The target was the bacterial small ribosomal subunit protein bS16.

Target sequence: MLRIRLSRHGRKKDPHYRVVVAEKHKAREGRFVEIVGYYNPALKPVRLKLDLDRIEHWVKQGAQPSNTVRVLINKVRQST

Starting nanobody, numbered sequentially along the chain: QVQLVESGGGSVQAGGSLRLSCAASGTLSRYRALGWFRQAPGKEREGVAALHSNFGATYYADSVKGRFTVSLDNAKNTVYLQMNSLKPEDTALYYCAAARTFSSGAGSSDNYSYWGQGTQVTVSA

Modelled complex:
């Protein structure tokens, strides 16, 4: 089952995230099928970018966004 | 379909620098992974560097980290590989490649569908 989730890509004191599509079990190994966004909450302003076309493609294929990713999707849609 | 043409190869002494260019004709924006590969005589083709065209995520082989930088100029539809502090073991035929997705396998040639013809880099001691 594919999920759309945050993947941590920063140091403990400077966290930032990729938004990735990954199979549930392969995500533990750091494997992913596609990067679909970037989220750096430590920046001012916060950097948040999503590839909404690719996210919609994967959701149509049955990928499940995490609760956090759903919140981020809504924020991006409201900004545009 | 995308067509890829590499340029900028040549001969340089160890410690020198070269910048490779990969000009794309066609729709580059559909290809989220833009990669550089190399093949030395008698060796398998290996991933050198890759770039996510939209988000700037990168992959670098351990052998080139800190020396090579991949970048993209969207206006020119061109991918670059800046190679600094070159070593004789960097001698190889360098290829540009494109894939629709940037996966965790961005350094594996198996993930790329479109390839250039290559440009030769020769580093003398």
């Amino acid at each position: 089952m594919l999920r759309i989730r945050l993947s941590r890509h920063g140091r403990k004191k400077d966290p930032h995230y990729r938004v990735v599509v990954a199979e549930k079990h392969k995500a533990r190994e750091g494997r992913f099928v596609e990067i679909v966004g970037y989220y750096n909450p430590a920046l001012k302003p916060v950097r948040l970018k999503l590839d909404l076309d690719r996210i919609e493609h994967w959701v149509k294929q049955g990928a499940q966004p995490s609760n956090t990713v759903r919140v981020l999707i809504n924020k991006v849609r409201q900004s545009t | 379909q995308v067509q890829l043409v590499e340029s900028g190869g040549g001969s340089v002494q160890a410690g020198g620098s070269l910048r490779l260019s990969c000009a794309a004709s066609g729709t580059l924006s559909r290809y989220r992974a833009l990669g550089w590969f190399r093949q030395a005589p008698g060796k398998e083709r290996e991933g050198v560097a890759a770039l996510h065209s939209n988000f700037g995520a990168t992959y670098y082989a351990d052998s080139v980290k800190g020396r090579f930088t991949v970048s993209l100029d969207n206006a020119k539809n061109t991918v670059y590989l800046q190679m600094n502090s070159l070593k004789p073991e960097d001698t190889a035929l360098y290829y540009c490649a494109a894939a629709r997705t940037f996966s965790s396998g961005a350094g594996s040639s198996d993930n790329y569908s479109y390839w250039g013809q290559g440009t030769q880099v020769t580093v003398s001691a």

All structures and effects on binding described here came from computation, not from experiment.

## Variant 1: F102Y + S103V

In the binder's CDR3, Phe102 lay against target Ile35 and shared a backbone hydrogen bond with it, while Ser103 contacted target Val33. The F102Y + S103V variant showed greatly reduced predicted binding. No reliable pose was obtained, and the starting design was retained. Either the added hydroxyl or the branched valine may have disturbed the loop's fit along the target strand.

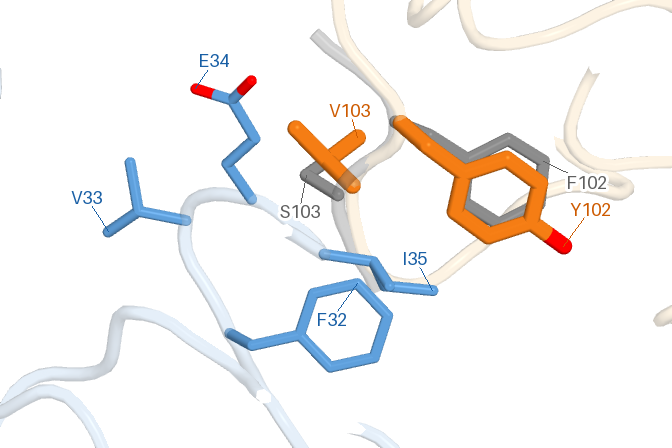
F102Y + S103V near target Phe32, Val33, Glu34 and Ile35, with old side chains in gray, new ones in orange and target residues in blue. Only one of the repeated predictions is pictured each time, with dashes for its possible hydrogen bonds; the text follows the consensus of the predictions, so the two can differ.

## Variant 2: S103G

This substitution removed the serine side chain that rested on target Val33. Once S103G was introduced, the nanobody became a tighter binder in the model, and the variant became the best design so far. Gly103 only grazed target Phe32, Val33 and Glu34. Glycine's small size and conformational freedom may have let the neighbouring residues settle better against the strand.

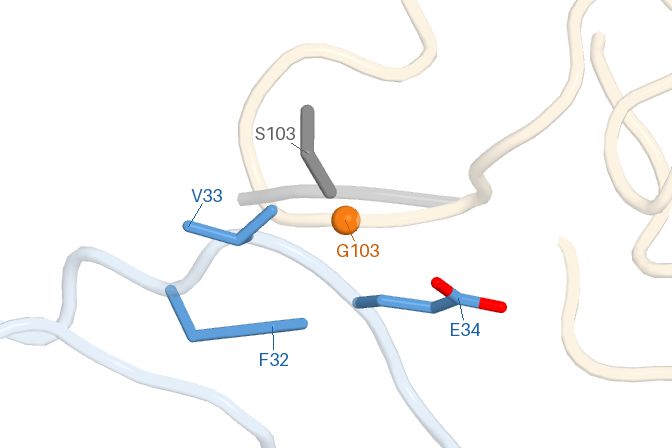
S103G beside target Phe32, Val33 and Glu34.

## Variant 3: N111Y

Asn111, further along CDR3, had no persistent contact with the target. Where N111Y was made, predicted affinity slipped, and the substitution was dropped. Tyr111 reached target Val33 only marginally, so the large ring gained little new interface. The contacts did not explain the loss itself.

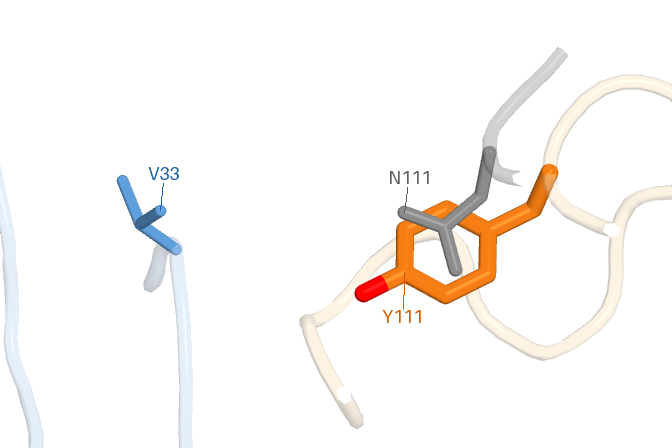
N111Y and target Val33.

## Variant 4: A57I

Ala57 in CDR2 made only glancing contact with target Ile35. Adding A57I to the binder was predicted to make binding tighter, and it was carried forward alongside S103G. Ile57 packed against Ile35, the same target residue that binder Phe102 contacted. The longer aliphatic side chain probably buried hydrophobic surface that alanine was too short to cover.

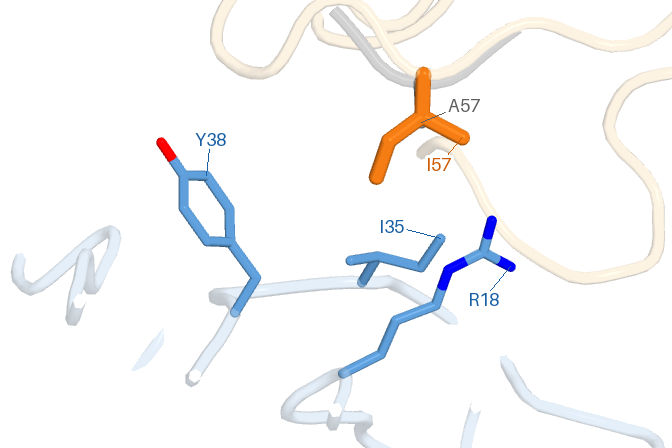
A57I with target Arg18, Ile35 and Tyr38.

## Variant 5: F102Y + S104I

Here the tyrosine substitution at Phe102, the binder residue paired with target Ile35, accompanied a change at Ser104. This serine contacted target Arg31 and Phe32, bonding to the Phe32 backbone through both its own backbone and its hydroxyl. According to the model, F102Y + S104I severely impaired binding, and the pair was discarded. The complex could not be placed with confidence. Isoleucine cannot form the side-chain hydrogen bond, but Tyr102 had also been present in variant 1, so either could have been responsible.

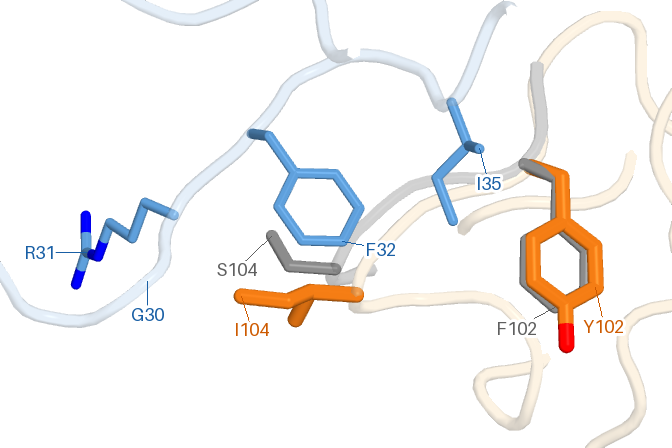
F102Y + S104I near target Gly30, Arg31, Phe32 and Ile35.

## Variant 6: T101I + S104K

Binder Thr101 rested against target Glu34, and Ser104 held the backbone of target Phe32. Binding was computed for T101I + S104K, which hurt it badly, leaving the best design so far unchanged. No dependable binding mode emerged. Both small hydroxyl-bearing residues had been replaced by larger ones, and lysine would have brought positive charge near target Arg31, although the individual effects could not be separated.

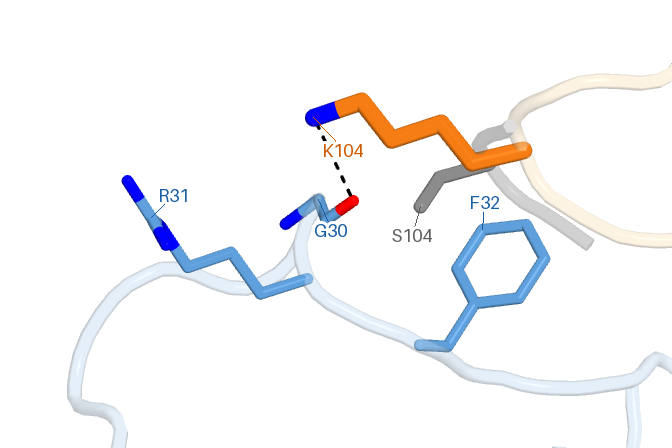
S104K beside target Gly30, Arg31 and Phe32.

## Variant 7: F102L + G103N

These substitutions replaced binder Phe102, which covered target Ile35, and Gly103, which skimmed target residues 32 to 34. The F102L + G103N variant showed far weaker predicted binding and was set aside. Its position on the target was uncertain. Leucine may have been a poor replacement for the flat aromatic ring, or asparagine may have undone the advantage of glycine.

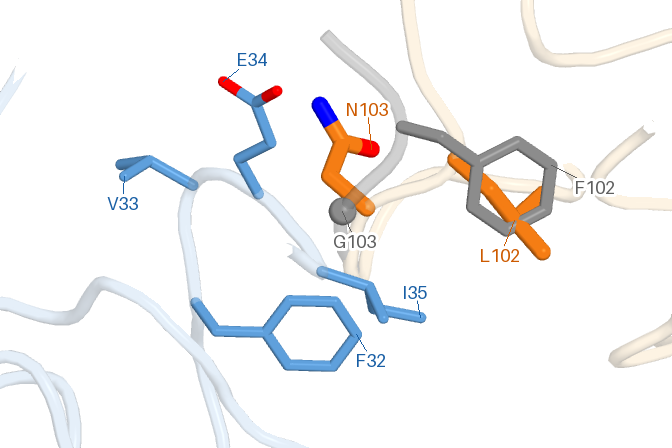
F102L + G103N along target Phe32, Val33, Glu34 and Ile35.

## Variant 8: N54K + G103R

Asn54 in the binder's CDR2 lay at the edge of contact with target Asp51, and Gly103 only lightly met the target strand. Once N54K + G103R was introduced, the nanobody became a much weaker binder in the prediction, and neither substitution was kept.

The new contacts nevertheless looked favorable. Lys54 formed a salt bridge with Asp51 and Arg103 packed on target Val33, while binder His52 and Phe55 gained contacts with target Ile35 and Leu50, respectively. Binder Arg32, however, lost its packing against target Arg54. Lys54 may have competed with Arg32, which already paired with Asp51, or arginine may have strained the loop at position 103.

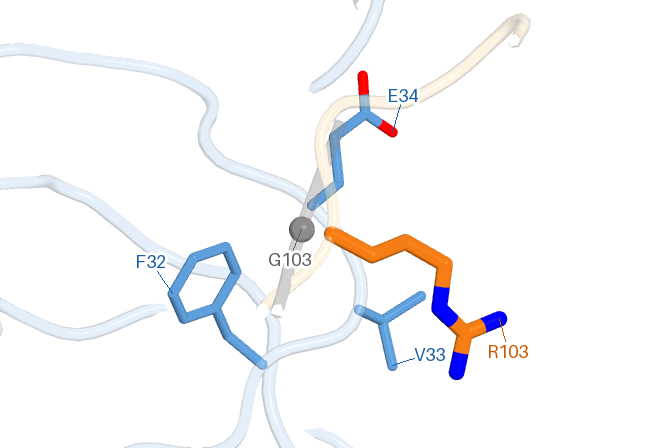
G103R beside target Phe32, Val33 and Glu34.

## Variant 9: I57P + T101F

Binder Ile57 packed against target Ile35, and Thr101 against the adjacent Glu34. Where I57P + T101F was made, computed affinity fell steeply, so the pair was rejected. The model found no convincing arrangement of the complex. Proline could have distorted CDR2 while giving up the isoleucine contact, and phenylalanine could have been too bulky beside Glu34.

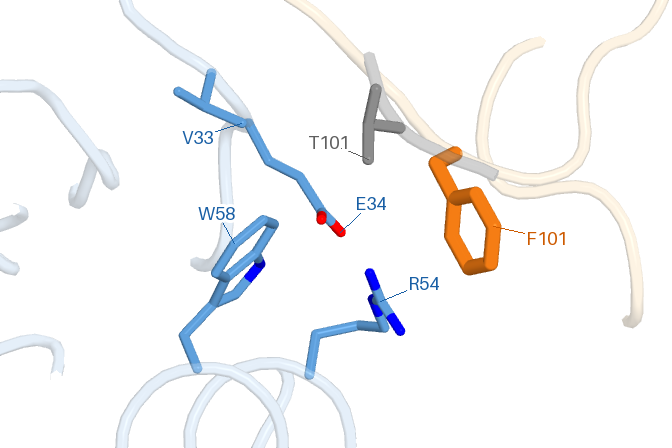
T101F with target Val33, Glu34, Arg54 and Trp58.

## Variant 10: T58L

Thr58 followed Ile57 in CDR2 but did not consistently touch the target. Adding T58L to the binder was expected to make binding much weaker, and threonine was retained. No trustworthy pose was produced, and no lost contact accounted for the result. Threonine favors extended backbone conformations, so it may have helped to hold CDR2 in shape.

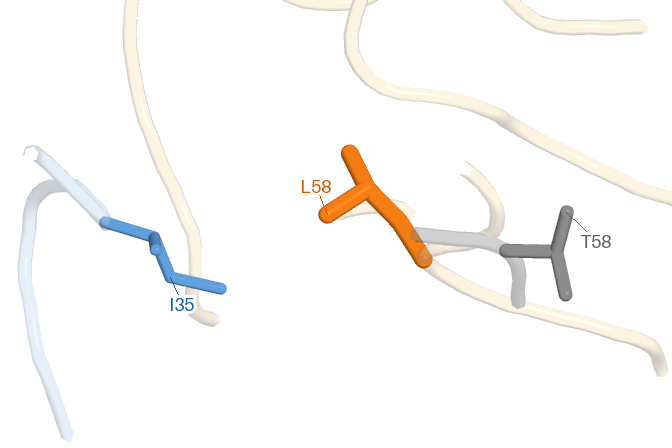
T58L near target Ile35, with the variant superimposed on the earlier design's pose.

## Variant 11: N54H + G105D

Binder Asn54 only brushed target Asp51, and Gly105 in CDR3 had no stable target contact. In the model, N54H + G105D improved binding, and both substitutions joined S103G and A57I in the best design so far. His54 still only brushed Asp51, and Asp105 gained no lasting partner, so the contacts left the improvement unexplained. A change in loop conformation or longer-range electrostatics was possible, but neither substitution was examined alone.

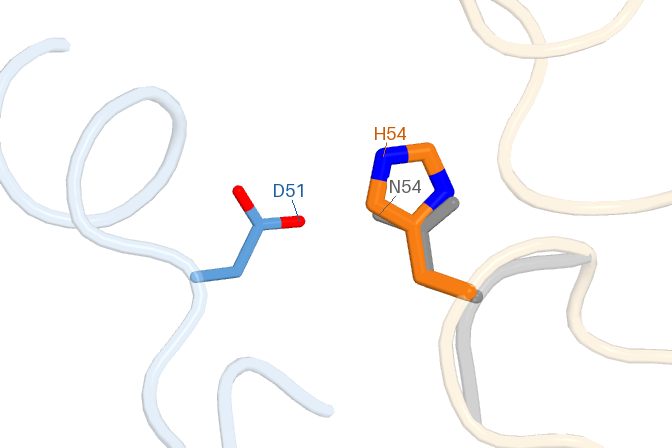
N54H and target Asp51.

## Variant 12: R32G + I57V

Arg32 in the binder's CDR1 formed a salt bridge with target Asp51 and lay against target Arg54, despite their like charges. Binder Ile57 contacted target Ile35. Binding was modelled for R32G + I57V, which hurt it severely, and the pair was not adopted. The binder could not be positioned reliably. Removing the salt bridge was a plausible cause, although the shorter valine might also have covered Ile35 less well.

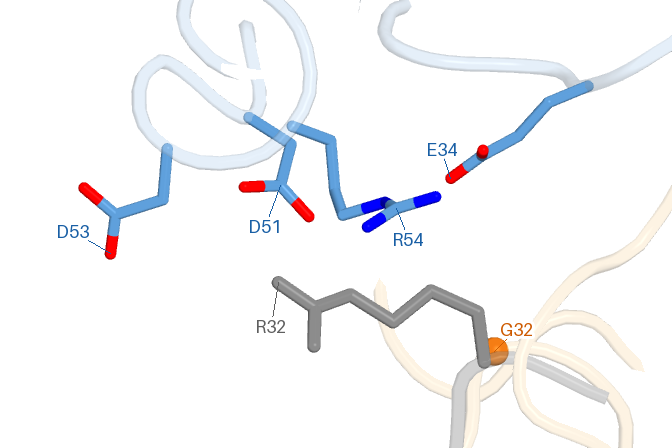
R32G near target Glu34, Asp51, Asp53 and Arg54.

## Variant 13: R32K

This substitution preserved the positive charge of binder Arg32 but removed the guanidinium group from its site by target Asp51 and Arg54. The R32K variant showed sharply reduced predicted binding, and arginine was kept. Lys32 still formed the salt bridge with Asp51, but it no longer packed on Arg54, and binder Phe55 lost contact with target Tyr38. Charge alone thus appeared insufficient. The flat guanidinium group, which can stack against another arginine and donate several hydrogen bonds, probably helped to set the geometry of this region.

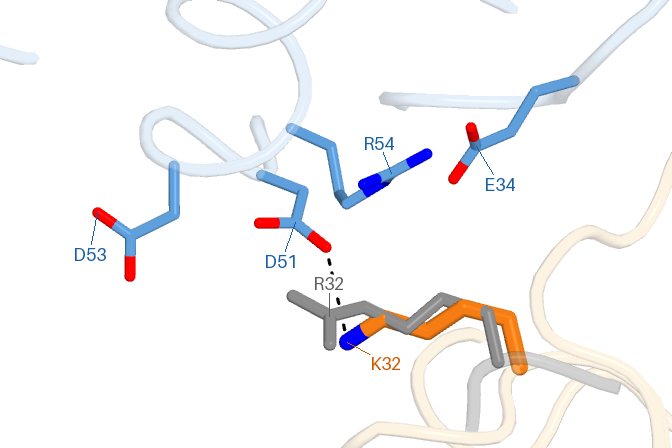
R32K near target Glu34, Asp51, Asp53 and Arg54.

## Variant 14: F55V

Phe55 in CDR2 had the broadest footprint of any binder residue, spanning target Ile35, Val36, Gly37, Tyr38, Lys49 and Asp51. Once F55V was introduced, the nanobody became a far weaker binder by prediction, and the substitution was rejected.

Val55 retained only Gly37 and Lys49, adding a backbone hydrogen bond to target Arg47. Binder Ile57 shifted from target Ile35 to Arg18, while binder His52 and His54 packed on target Ile35 and Asp51, respectively. Valine was probably too small to fill the surface over Gly37, where the absence of a target side chain left room for a ring, and the rearranged contacts did not compensate.

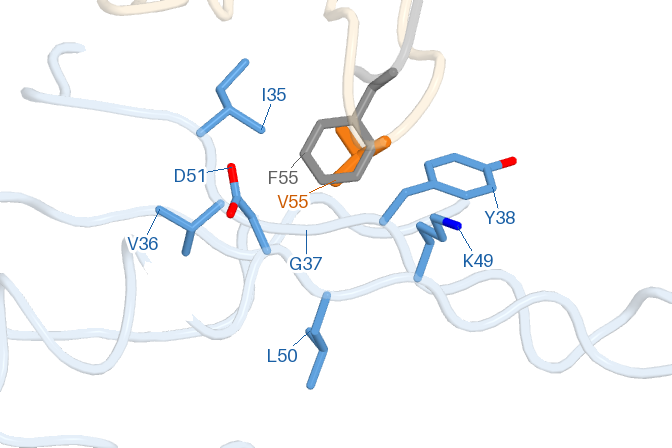
F55V against target Ile35, Val36, Gly37, Tyr38, Lys49, Leu50 and Asp51.

## Variant 15: R32S + S104E

Both substitutions affected polar anchors of the binder, Arg32 at target Asp51 and Arg54, and Ser104 at target Arg31 and Phe32. Where R32S + S104E was made, predicted affinity dropped markedly, and the best design so far stood. No credible pose remained. Given the result for R32K, losing the arginine may have been enough, so the variant revealed little about glutamate near Arg31.

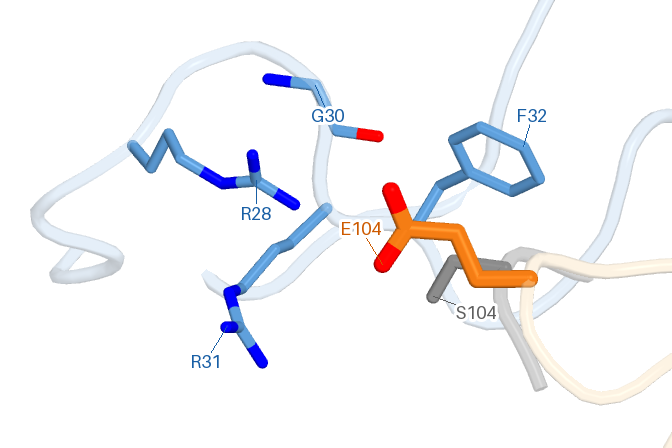
S104E with target Arg28, Gly30, Arg31 and Phe32.

## Variant 16: S104T

Binder Ser104, which contacted target Arg31 and formed two hydrogen bonds to the backbone of target Phe32, was here changed on its own. Adding S104T was predicted to leave binding about the same, and serine was retained. Thr104 reproduced the packing and both hydrogen bonds. The conserved hydroxyl probably explained this tolerance, with the extra methyl group accommodated but adding little.

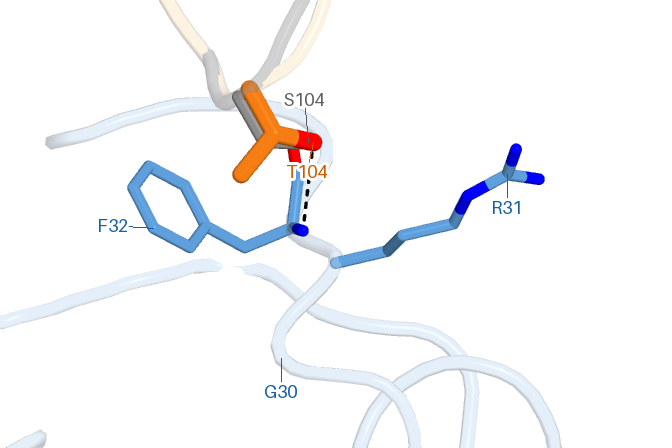
S104T beside target Gly30, Arg31 and Phe32.

## The resulting design

The best design overall was variant 11, carrying N54H + A57I + S103G + G105D. Its predicted binding was far better than that of the starting nanobody, although the modelled interface was only moderately confident.

Final sequence: QVQLVESGGGSVQAGGSLRLSCAASGTLSRYRALGWFRQAPGKEREGVAALHSHFGITYYADSVKGRFTVSLDNAKNTVYLQMNSLKPEDTALYYCAAARTFGSDAGSSDNYSYWGQGTQVTVSA

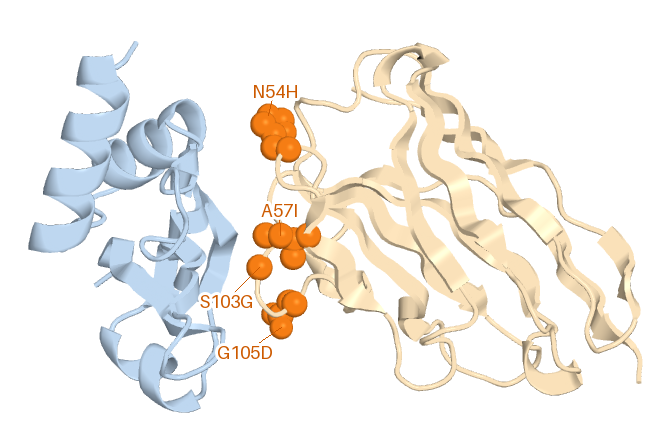
The whole final complex, with the target in pale blue, the binder in pale orange and side chains differing from the start as orange spheres.

The predictions favored a binder that followed the target strand from Phe32 to Tyr38 and anchored beside Asp51. In CDR1 and CDR2, this meant arginine at position 32 against target Asp51 and Arg54, a large aromatic side chain at 55 over target Gly37, and isoleucine at 57 on target Ile35. In CDR3, Phe102 and Ser104 supplied backbone hydrogen bonds to the strand, with glycine preferred between them and either serine or threonine providing the hydroxyl at 104. Thr101 and Phe102 were changed only in pairs, all unfavorable, so retaining them was prudent, though their individual importance was unproven. His54 and Asp105 were favored only as a combination.

The predictions argued against replacing Arg32, even with lysine, against shrinking Phe55, and against Leu58 or Tyr111, although those two positions originally lay outside the contact surface. Every pair that introduced a bulkier residue at 101, 103 or 104 also fared poorly. Overall, the modelled target favored close hydrophobic packing around Ile35 and Gly37 and a compact CDR3 along its backbone, and an added salt bridge was no guarantee of improvement.